# Antibody Fv variants against an N-acetyltransferase domain-containing protein

Target sequence: MSTLVEDNPAKHRFEILIDDALAGFTAYLARGEVLVFTHTEVDRSFQGKGVGSALMRETLDQIRARGTKVVPQCPFMAAFIDKHPEYADLVADLP

Starting Fv: VH: EVQLVQSGAEVKKPGSSVKVSCKASGGTFSNFAISWVRQAPGQGLEWMGVISLYFDMINYAQKFQGRVTITADESTSTAYMELSSLRSEDTAVYYCARAPYPYGAFDSWGQGTLVTVSS VL: NFMLTQPHSVSESPGKTVTISCTRSSGRILYSIVQWYQQRPGSAPTTVIYEDDRRPSGVPDRFSGSIDSSSNSASLTISGLKTEDEADYYCQSLDDSVLEYVFGGGTKLTVL

The predicted pose of the binder on its target:
């Protein structure tokens, strides 16, 4: 069983693949130097298996590695960051 | 294409409640986010709240917290908005609006439901 | 918490171009996502611009949206004005701090 989280810039989303099947994604729009995350979907057949949390962790880890910031308009990402304050520094400073 | 059809106009007395329905056709209802937006006569648009079954979420604008209840029935593809303790300033056209996800742009609007609050 | 300020009314002649502004009172509009809605008299709103500058299917390309970070504003531009464009126009964004939709006050466009 393989899990891969990958940015798909052509579709403006990070995707989570399980055994090469698309299991979910978190969509974004680039605005200046930040990514505005708009929504997250997990395929119904993968719900309840931690796929959404894995998508969030890997996406935010890759964002940290790339040195960019997020605006979590997506309720799922906003809630995830609230529960995992180690990612709070990735949130763009919006006055 | 998603279409939204709302229940008919209502006349209500102050202090009562109103419940407006919004039936969706097309698309997968459980994946939608349905918002309620009202417009008083000669005034602008005012967002009231949103429901999404897929995200198991309901959120209300602070102005309406405690007076508004938004529900949905997946089996009939229908969302409902109930506003309680009605006052004359609640006289408005109430719209439901659909986005493909919470806080997305509205891509379909219901025809509107006029609620008149008068004694 | 912020407001979106629009002019109350604008007017222009058929065939000309009009720009309707939408100024964000606090925080940077550059980091916002802005929608524009058209409402003809007696009708429900419809979306003419989403995600700052994108058009839904069926909206003519004479409608365009833009962001100006220096004035902290969004704009809806309508070229080749037609009498059918006479309507109220609302900008809208999301308040991230409370997760609420915020509408501008609306602009009445008159086509003379």
């Amino acid at each position: 069983m393989s899990t891969l989280v990958e940015d798909n810039p052509a579709k403006h989303r990070f995707e989570i693949l399980i055994d090469d099947a698309l299991a979910g994604f978190t969509a974004y729009l680039a605005r200046g130097e930040v990514l505005v995350f708009t929504h997250t979907e997990v395929d119904r057949s993968f719900q309840g298996k931690g796929v959404g949390s894995a998508l969030m962790r890997e996406t935010l880890d890759q964002i940290r590695a790339r040195g960019t910031k997020v605006v979590p308009q997506c309720p799922f990402m906003a809630a995830f960051i609230d529960k995992h304050p180690e990612y709070a520094d990735l949130v763009a400073d919006l006055p | 294409e998603v279409q939204l059809v709302q229940s008919g106009a209502e006349v209500k007395k102050p202090g009562s409640s109103v419940k407006v329905s919004c039936k969706a056709s097309g698309g997968t209802f459980s994946n939608f986010a349905i918002s309620w937006v009202r417009q008083a006569p000669g005034q602008g648009l005012e967002w009231m709240g949103v429901i999404s079954l897929y995200f198991d979420m309901i959120n209300y604008a602070q102005k309406f917290q405690g007076r508004v209840t938004i529900t949905a029935d997946e089996s009939t593809s229908t969302a409902y908005m109930e506003l309680s303790s009605l006052r004359s300033e609640d006289t408005a056209v109430y719209y439901c609006a659909r986005a493909p996800y919470p806080y997305g742009a509205f891509d379909s609007w219901g025809q509107g439901t006029l609620v008149t609050v008068s004694s | 918490n912020f407001m979106l300020t629009q002019p109350h009314s604008v007017s222009e002649s058929p065939g000309k171009t009009v720009t309707i502004s939408c100024t964000r009172s606090s925080g940077r509009i550059l980091y916002s996502i802005v929608q524009w809605y058209q409402q003809r008299p007696g009708s429900a709103p419809t979306t003419v611009i989403y995600e700052d500058d994108r058009r839904p299917s069926g909206v003519p390309d004479r409608f365009s949206g833009s962001i100006d970070s220096s004035s902290n504003s969004a704009s809806l531009t309508i070229s080749g004005l037609k009498t059918e464009d006479e309507a109220d126009y609302y900008c809208q964004s999301l308040d991230d701090s409370v997760l609420e939709y915020v509408f501008g006050g609306g602009t009445k466009l008159t086509v003379l």

All structures were computer models, and every effect on binding was predicted from them rather than measured.

## CDR-L3 and the heavy-chain loops

Step 1, L:L99I in CDR-L3, left predicted binding about the same and was not kept. (H: and L: mark the binder's heavy and light chains, each numbered sequentially; target residues have no prefix.) The leucine only grazed target Gln73 and the isoleucine made no steady contact, so there was apparently little to lose.

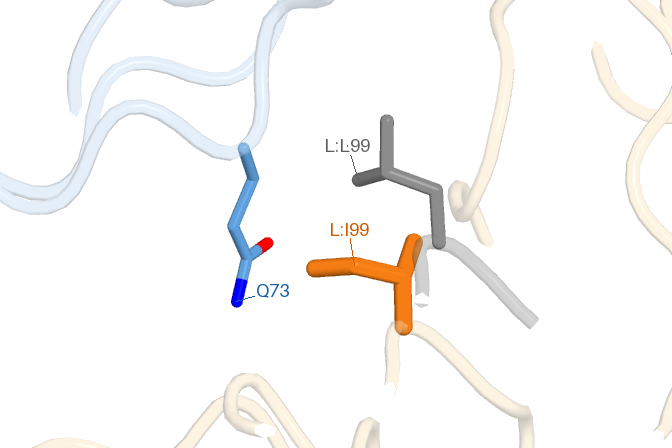
L:L99I near target Gln73, with the old side chain in gray, the new one in orange and the target in blue. Dashes in these pictures mark polar contacts in a single prediction; a bond that most other predictions lack is treated as absent in the text.

In step 2, H:Y101T in CDR-H3 gave a far poorer predicted binder. The tyrosine had rested on target strand residues Thr38 and His39, a surface that threonine was probably too short to cover. The variant could not be placed reliably on the target.

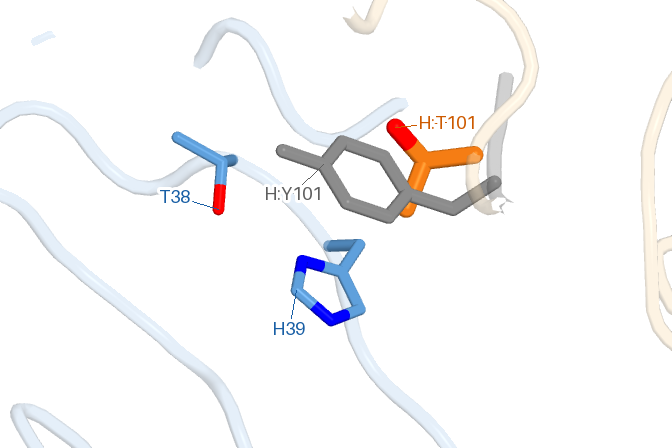
H:Y101T laid onto the earlier pose, with target Thr38 and His39.

Step 3, H:Y54N + L:E51R, was predicted to be very damaging. H:Tyr54 in CDR-H2 had lain against target Glu41 and hydrogen-bonded to the Val42 backbone, while L:Glu51 in CDR-L2 had touched Leu29. No dependable binding mode emerged, and either the lost ring or the reversed charge could have been responsible.

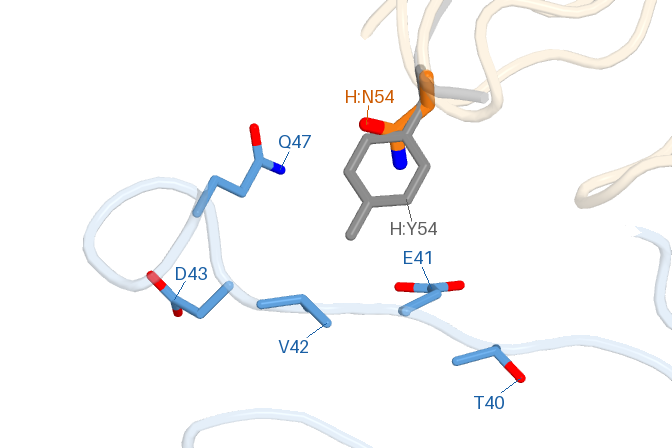
H:Y54N laid onto the earlier pose, with target residues including Glu41 and Val42.

## Across the light-chain loops

With L:Y31D in step 4, the modelled interaction became much weaker. This CDR-L1 tyrosine had covered target Val34 and Leu94. The variant's placement was uncertain, but a small, charged side chain was a likely mismatch for that hydrophobic patch.

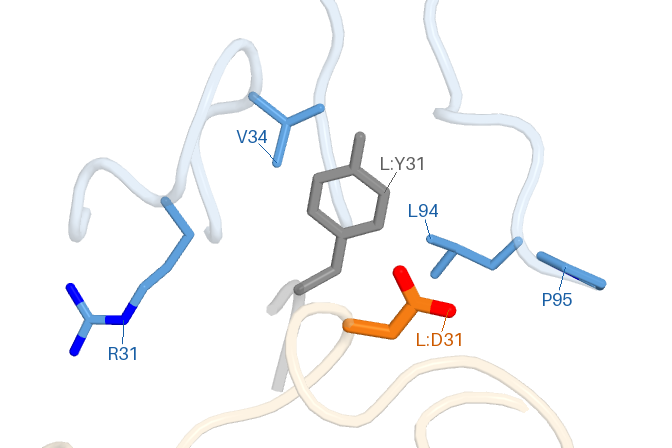
L:Y31D laid onto the earlier pose, with target Arg31, Val34, Leu94 and Pro95.

Step 5, L:D96E in CDR-L3, was predicted to be tolerated, without gain, and was not retained. Aspartate had touched and hydrogen-bonded to target Gln73, whereas the longer glutamate reached Val71 and Leu94. The exchange seemed to be roughly even.

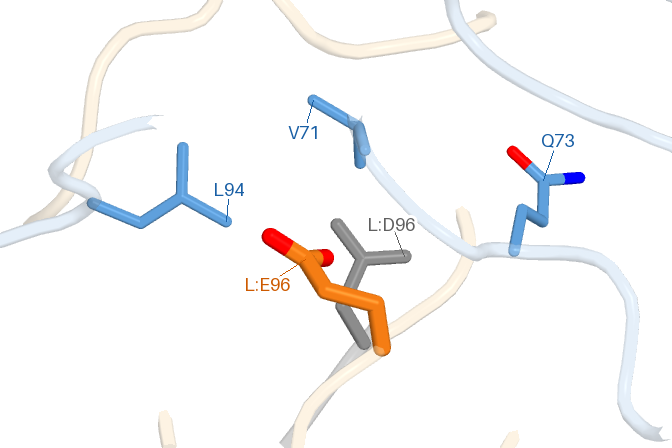
L:D96E with target Val71, Gln73 and Leu94.

Step 6 combined L:G27F + L:I33H in CDR-L1 and produced a much poorer predicted binder, with no trustworthy pose. L:Gly27 had only brushed target Pro95, while L:Ile33 had sat against Leu29 and Val36. A polar histidine may have suited those aliphatic residues badly, although the bulk added at L:27 could also have mattered.

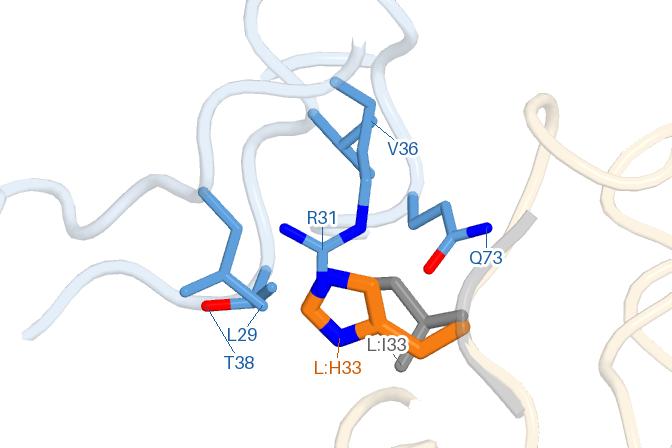
L:I33H laid onto the earlier pose, with target residues including Leu29 and Val36.

In step 7, L:E51I + L:D52E in CDR-L2 greatly weakened the modelled interaction. L:Glu51 had contacted target Leu29, and L:Asp52 had formed a salt bridge with Arg31. The pair removed one negative charge and lengthened the side chain carrying the other, but their effects could not be separated and the resulting pose was unreliable.

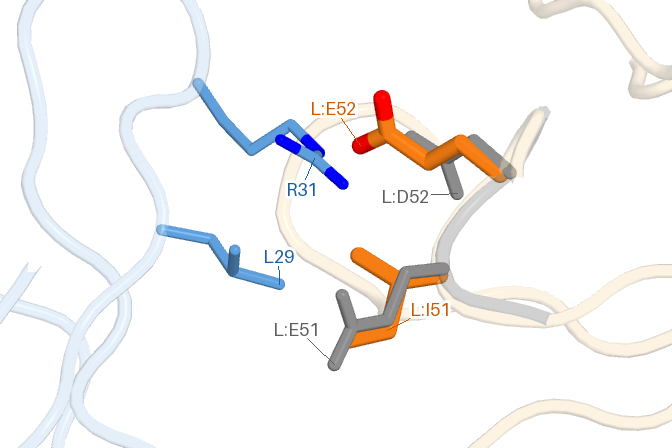
L:E51I + L:D52E laid onto the earlier pose, with target Leu29 and Arg31.

## Around the target's C-terminal loop

Step 8, L:R28K + L:D96W, gave a far better predicted binder and became the best design so far. Neither residue at L:28 in CDR-L1 made steady target contact. L:Trp96 gave up the aspartate's hydrogen bond but spread over target Pro72, Gln73 and Val91. Elsewhere, L:Tyr31 gained Val71 and Ala92, and H:Tyr54 gained Arg44. Burial of the broad indole ring was a plausible explanation, though neither substitution was made alone.

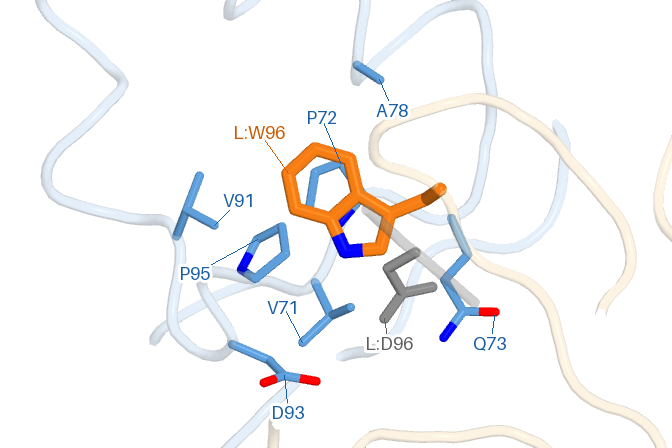
L:D96W with target residues including Pro72, Gln73 and Val91.

Adding L:S97T in step 9 was predicted to be advantageous, and it too was carried forward. The CDR-L3 serine had lacked a steady partner, whereas threonine touched target Pro95, probably helped by its extra methyl group.

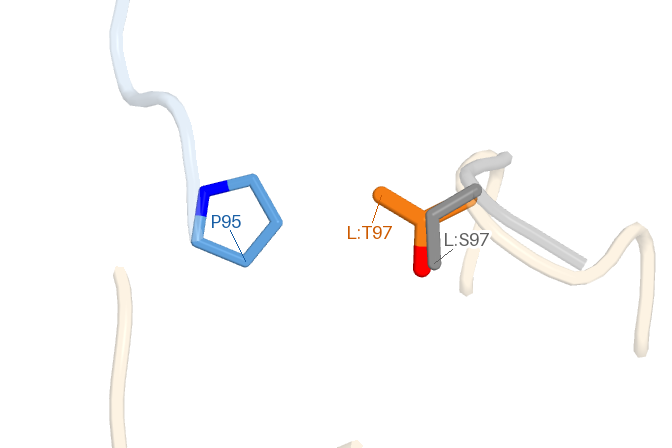
L:S97T beside target Pro95.

Step 10, H:M57L + L:Y31R, was a far poorer predicted binder than the best design so far. Leucine lost the contact that the CDR-H2 methionine had made with target Pro75. L:Arg31 kept the tyrosine's partners (Val34, Val71, Ala92 and Asp93) and added a salt bridge to Asp93. Burying charge beside valines, uncovering Pro75, or both may have outweighed that bridge.

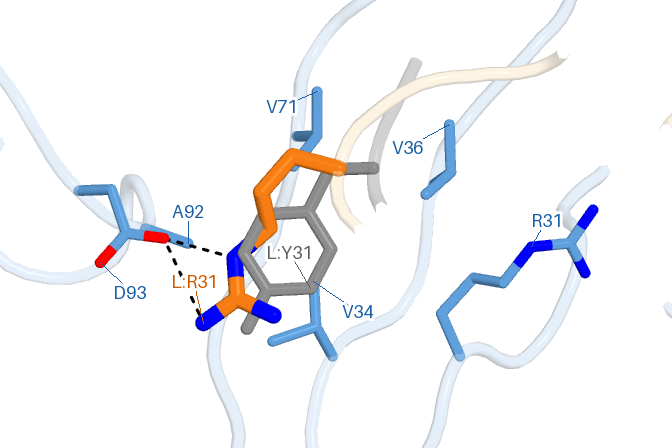
L:Y31R with target residues including Val34, Val71, Ala92 and Asp93.

In step 11, H:Y101T + L:W96Q was predicted to be severely damaging and left no credible pose. It removed the rings that had covered target Thr38 and His39 and the patch of Val71, Pro72, Gln73, Val91 and Leu94. Because H:Y101T alone had been very costly in step 2, the glutamine's share remained unknown.

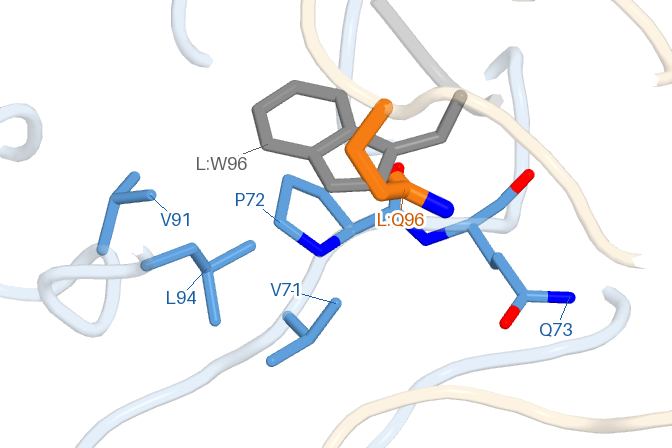
L:W96Q with target Val71, Pro72, Gln73, Val91 and Leu94.

L:T97I in step 12 left the modelled interaction essentially unchanged, so threonine stayed. Both side chains touched target Pro95, suggesting that a branched carbon surface mattered more here than the hydroxyl.

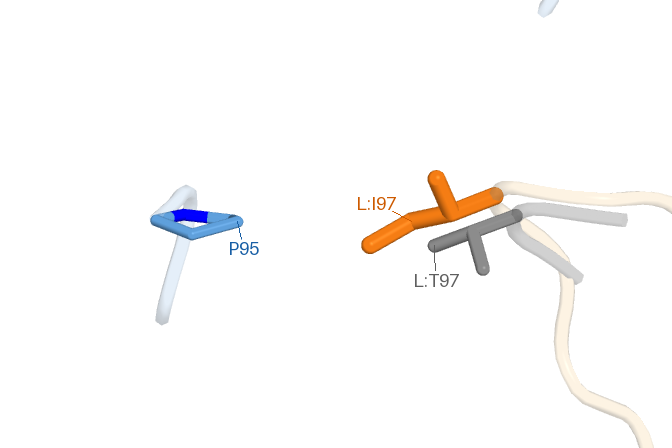
L:T97I beside target Pro95.

Step 13, L:W96I, yielded a poorer predicted binder. Isoleucine held on to target Val71, Gln73 and Leu94 but lost Pro72 and Val91. Hydrophobic character alone apparently could not replace the reach of the indole.

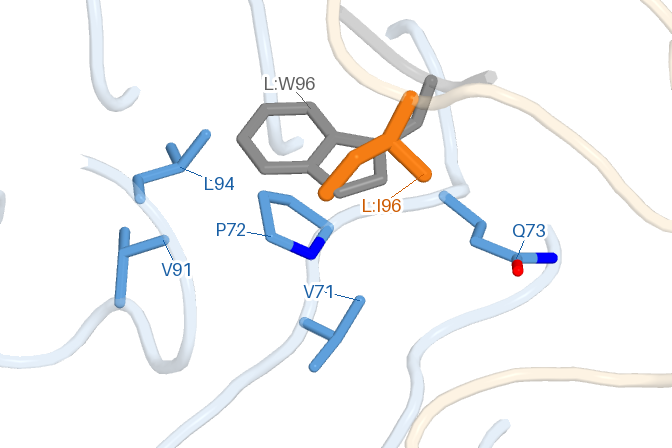
L:W96I with target Val71, Pro72, Gln73, Val91 and Leu94.

## From the target's Arg31 strand to its Pro75 helix

The modelled interaction became much weaker with L:D52Q in step 14. The salt bridge to target Arg31 gave way to a hydrogen bond from the neutral amide. L:Leu30 and L:Glu51 also lost their contacts with Arg31, and H:Tyr101 lost Thr38. The aspartate's charge may have held the arginine where neighbouring binder residues could engage it.

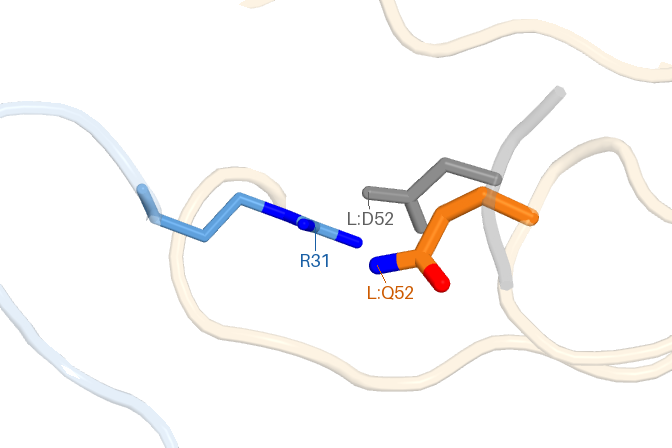
L:D52Q beside target Arg31.

Step 15 repeated L:L99I, which this time was predicted to be damaging. In the best design so far, L:Leu99 rested on target Pro75, and isoleucine again found no steady partner. Unlike in step 1, there was now a firm contact to lose, which probably explained the difference.

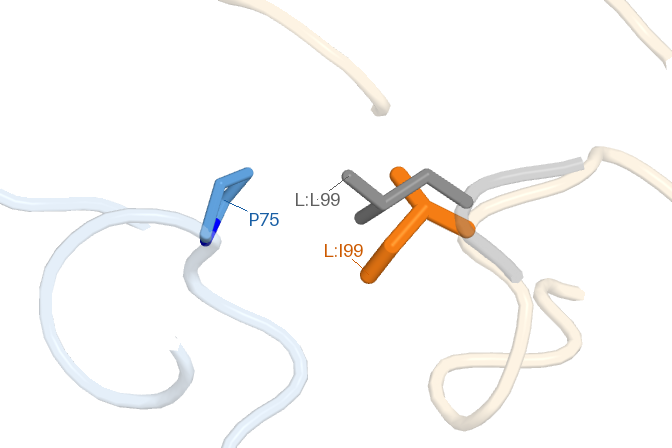
L:L99I beside target Pro75.

In step 16, L:Y31M made a far poorer predicted binder. Methionine retained target Val34 and Val71 but exchanged Ala92 and Asp93 for Leu94, and the contacts around target Arg31 rearranged. Together with the aspartate and arginine variants, this suggested a need for the tyrosine's flat, rigid shape, though its hydroxyl was never tested separately.

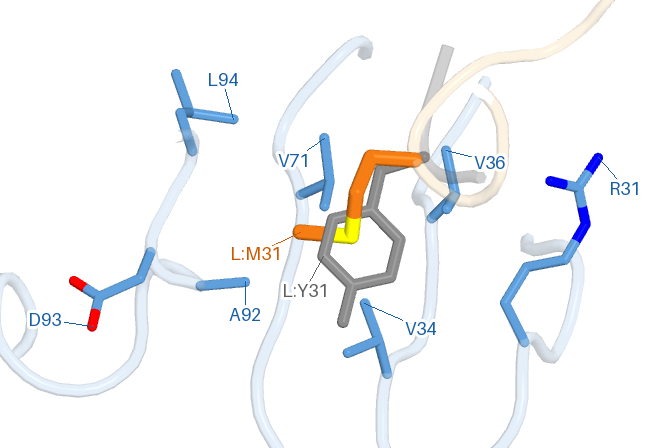
L:Y31M with target residues including Val34, Val71, Ala92, Asp93 and Leu94.

Step 17, L:L99F, strengthened the modelled interaction and was kept. Where leucine had met only target Pro75, phenylalanine extended across loop residues Gln73 and Cys74 and helix residues Pro75 and Ala78. The larger ring appeared to fill a junction that leucine reached only partly and isoleucine missed.

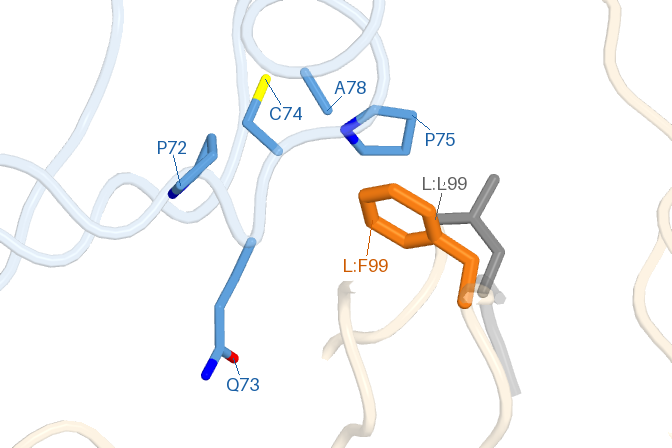
L:L99F with target Pro72, Gln73, Cys74, Pro75 and Ala78.

## The whole interface

The best design overall came from step 17 and carried L:R28K + L:D96W + L:S97T + L:L99F. It was a far better predicted binder than the start, and its interface was modelled with confidence.

Final Fv: VH: EVQLVQSGAEVKKPGSSVKVSCKASGGTFSNFAISWVRQAPGQGLEWMGVISLYFDMINYAQKFQGRVTITADESTSTAYMELSSLRSEDTAVYYCARAPYPYGAFDSWGQGTLVTVSS VL: NFMLTQPHSVSESPGKTVTISCTRSSGKILYSIVQWYQQRPGSAPTTVIYEDDRRPSGVPDRFSGSIDSSSNSASLTISGLKTEDEADYYCQSLDWTVFEYVFGGGTKLTVL

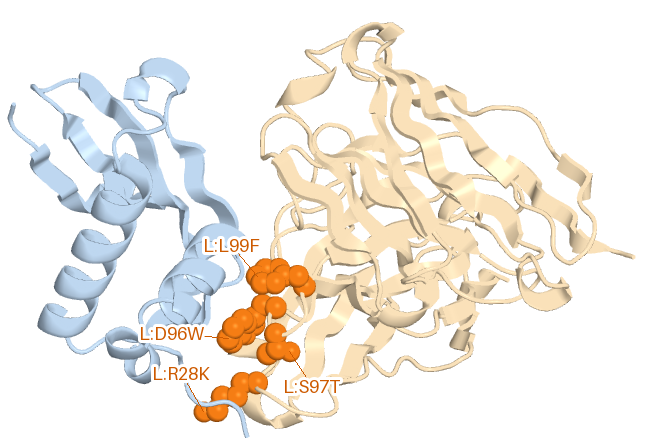
The final complex, with the target in pale blue, the binder in pale orange and the side chains that differ from the start as orange spheres.

The predictions favored broad aromatic side chains on this target's largely nonpolar patches: L:Tyr31 on Val34, Val71 and Ala92; L:Trp96 between Val71–Gln73 and the C-terminal loop; L:Phe99 at the start of the Pro75 helix; and H:Tyr101 on Thr38 and His39. They also favored the negative charge of L:Asp52 opposite target Arg31. Threonine or isoleucine suited L:97, although its Pro95 contact was not evident in the final model.

Other final contacts were never tested singly. These included L:Ile33 on Leu29 and Val36, L:Glu51 on Leu29 and Arg31, H:Tyr103 on Pro75, and H:Phe55 on Glu41, where H:Tyr54 had sat at the start.

The models argued against replacing the key rings with smaller or more flexible side chains, neutralizing L:Asp52, or placing isoleucine at L:99. Both variants with a charge at L:31 also fared badly, even the one that gained a salt bridge.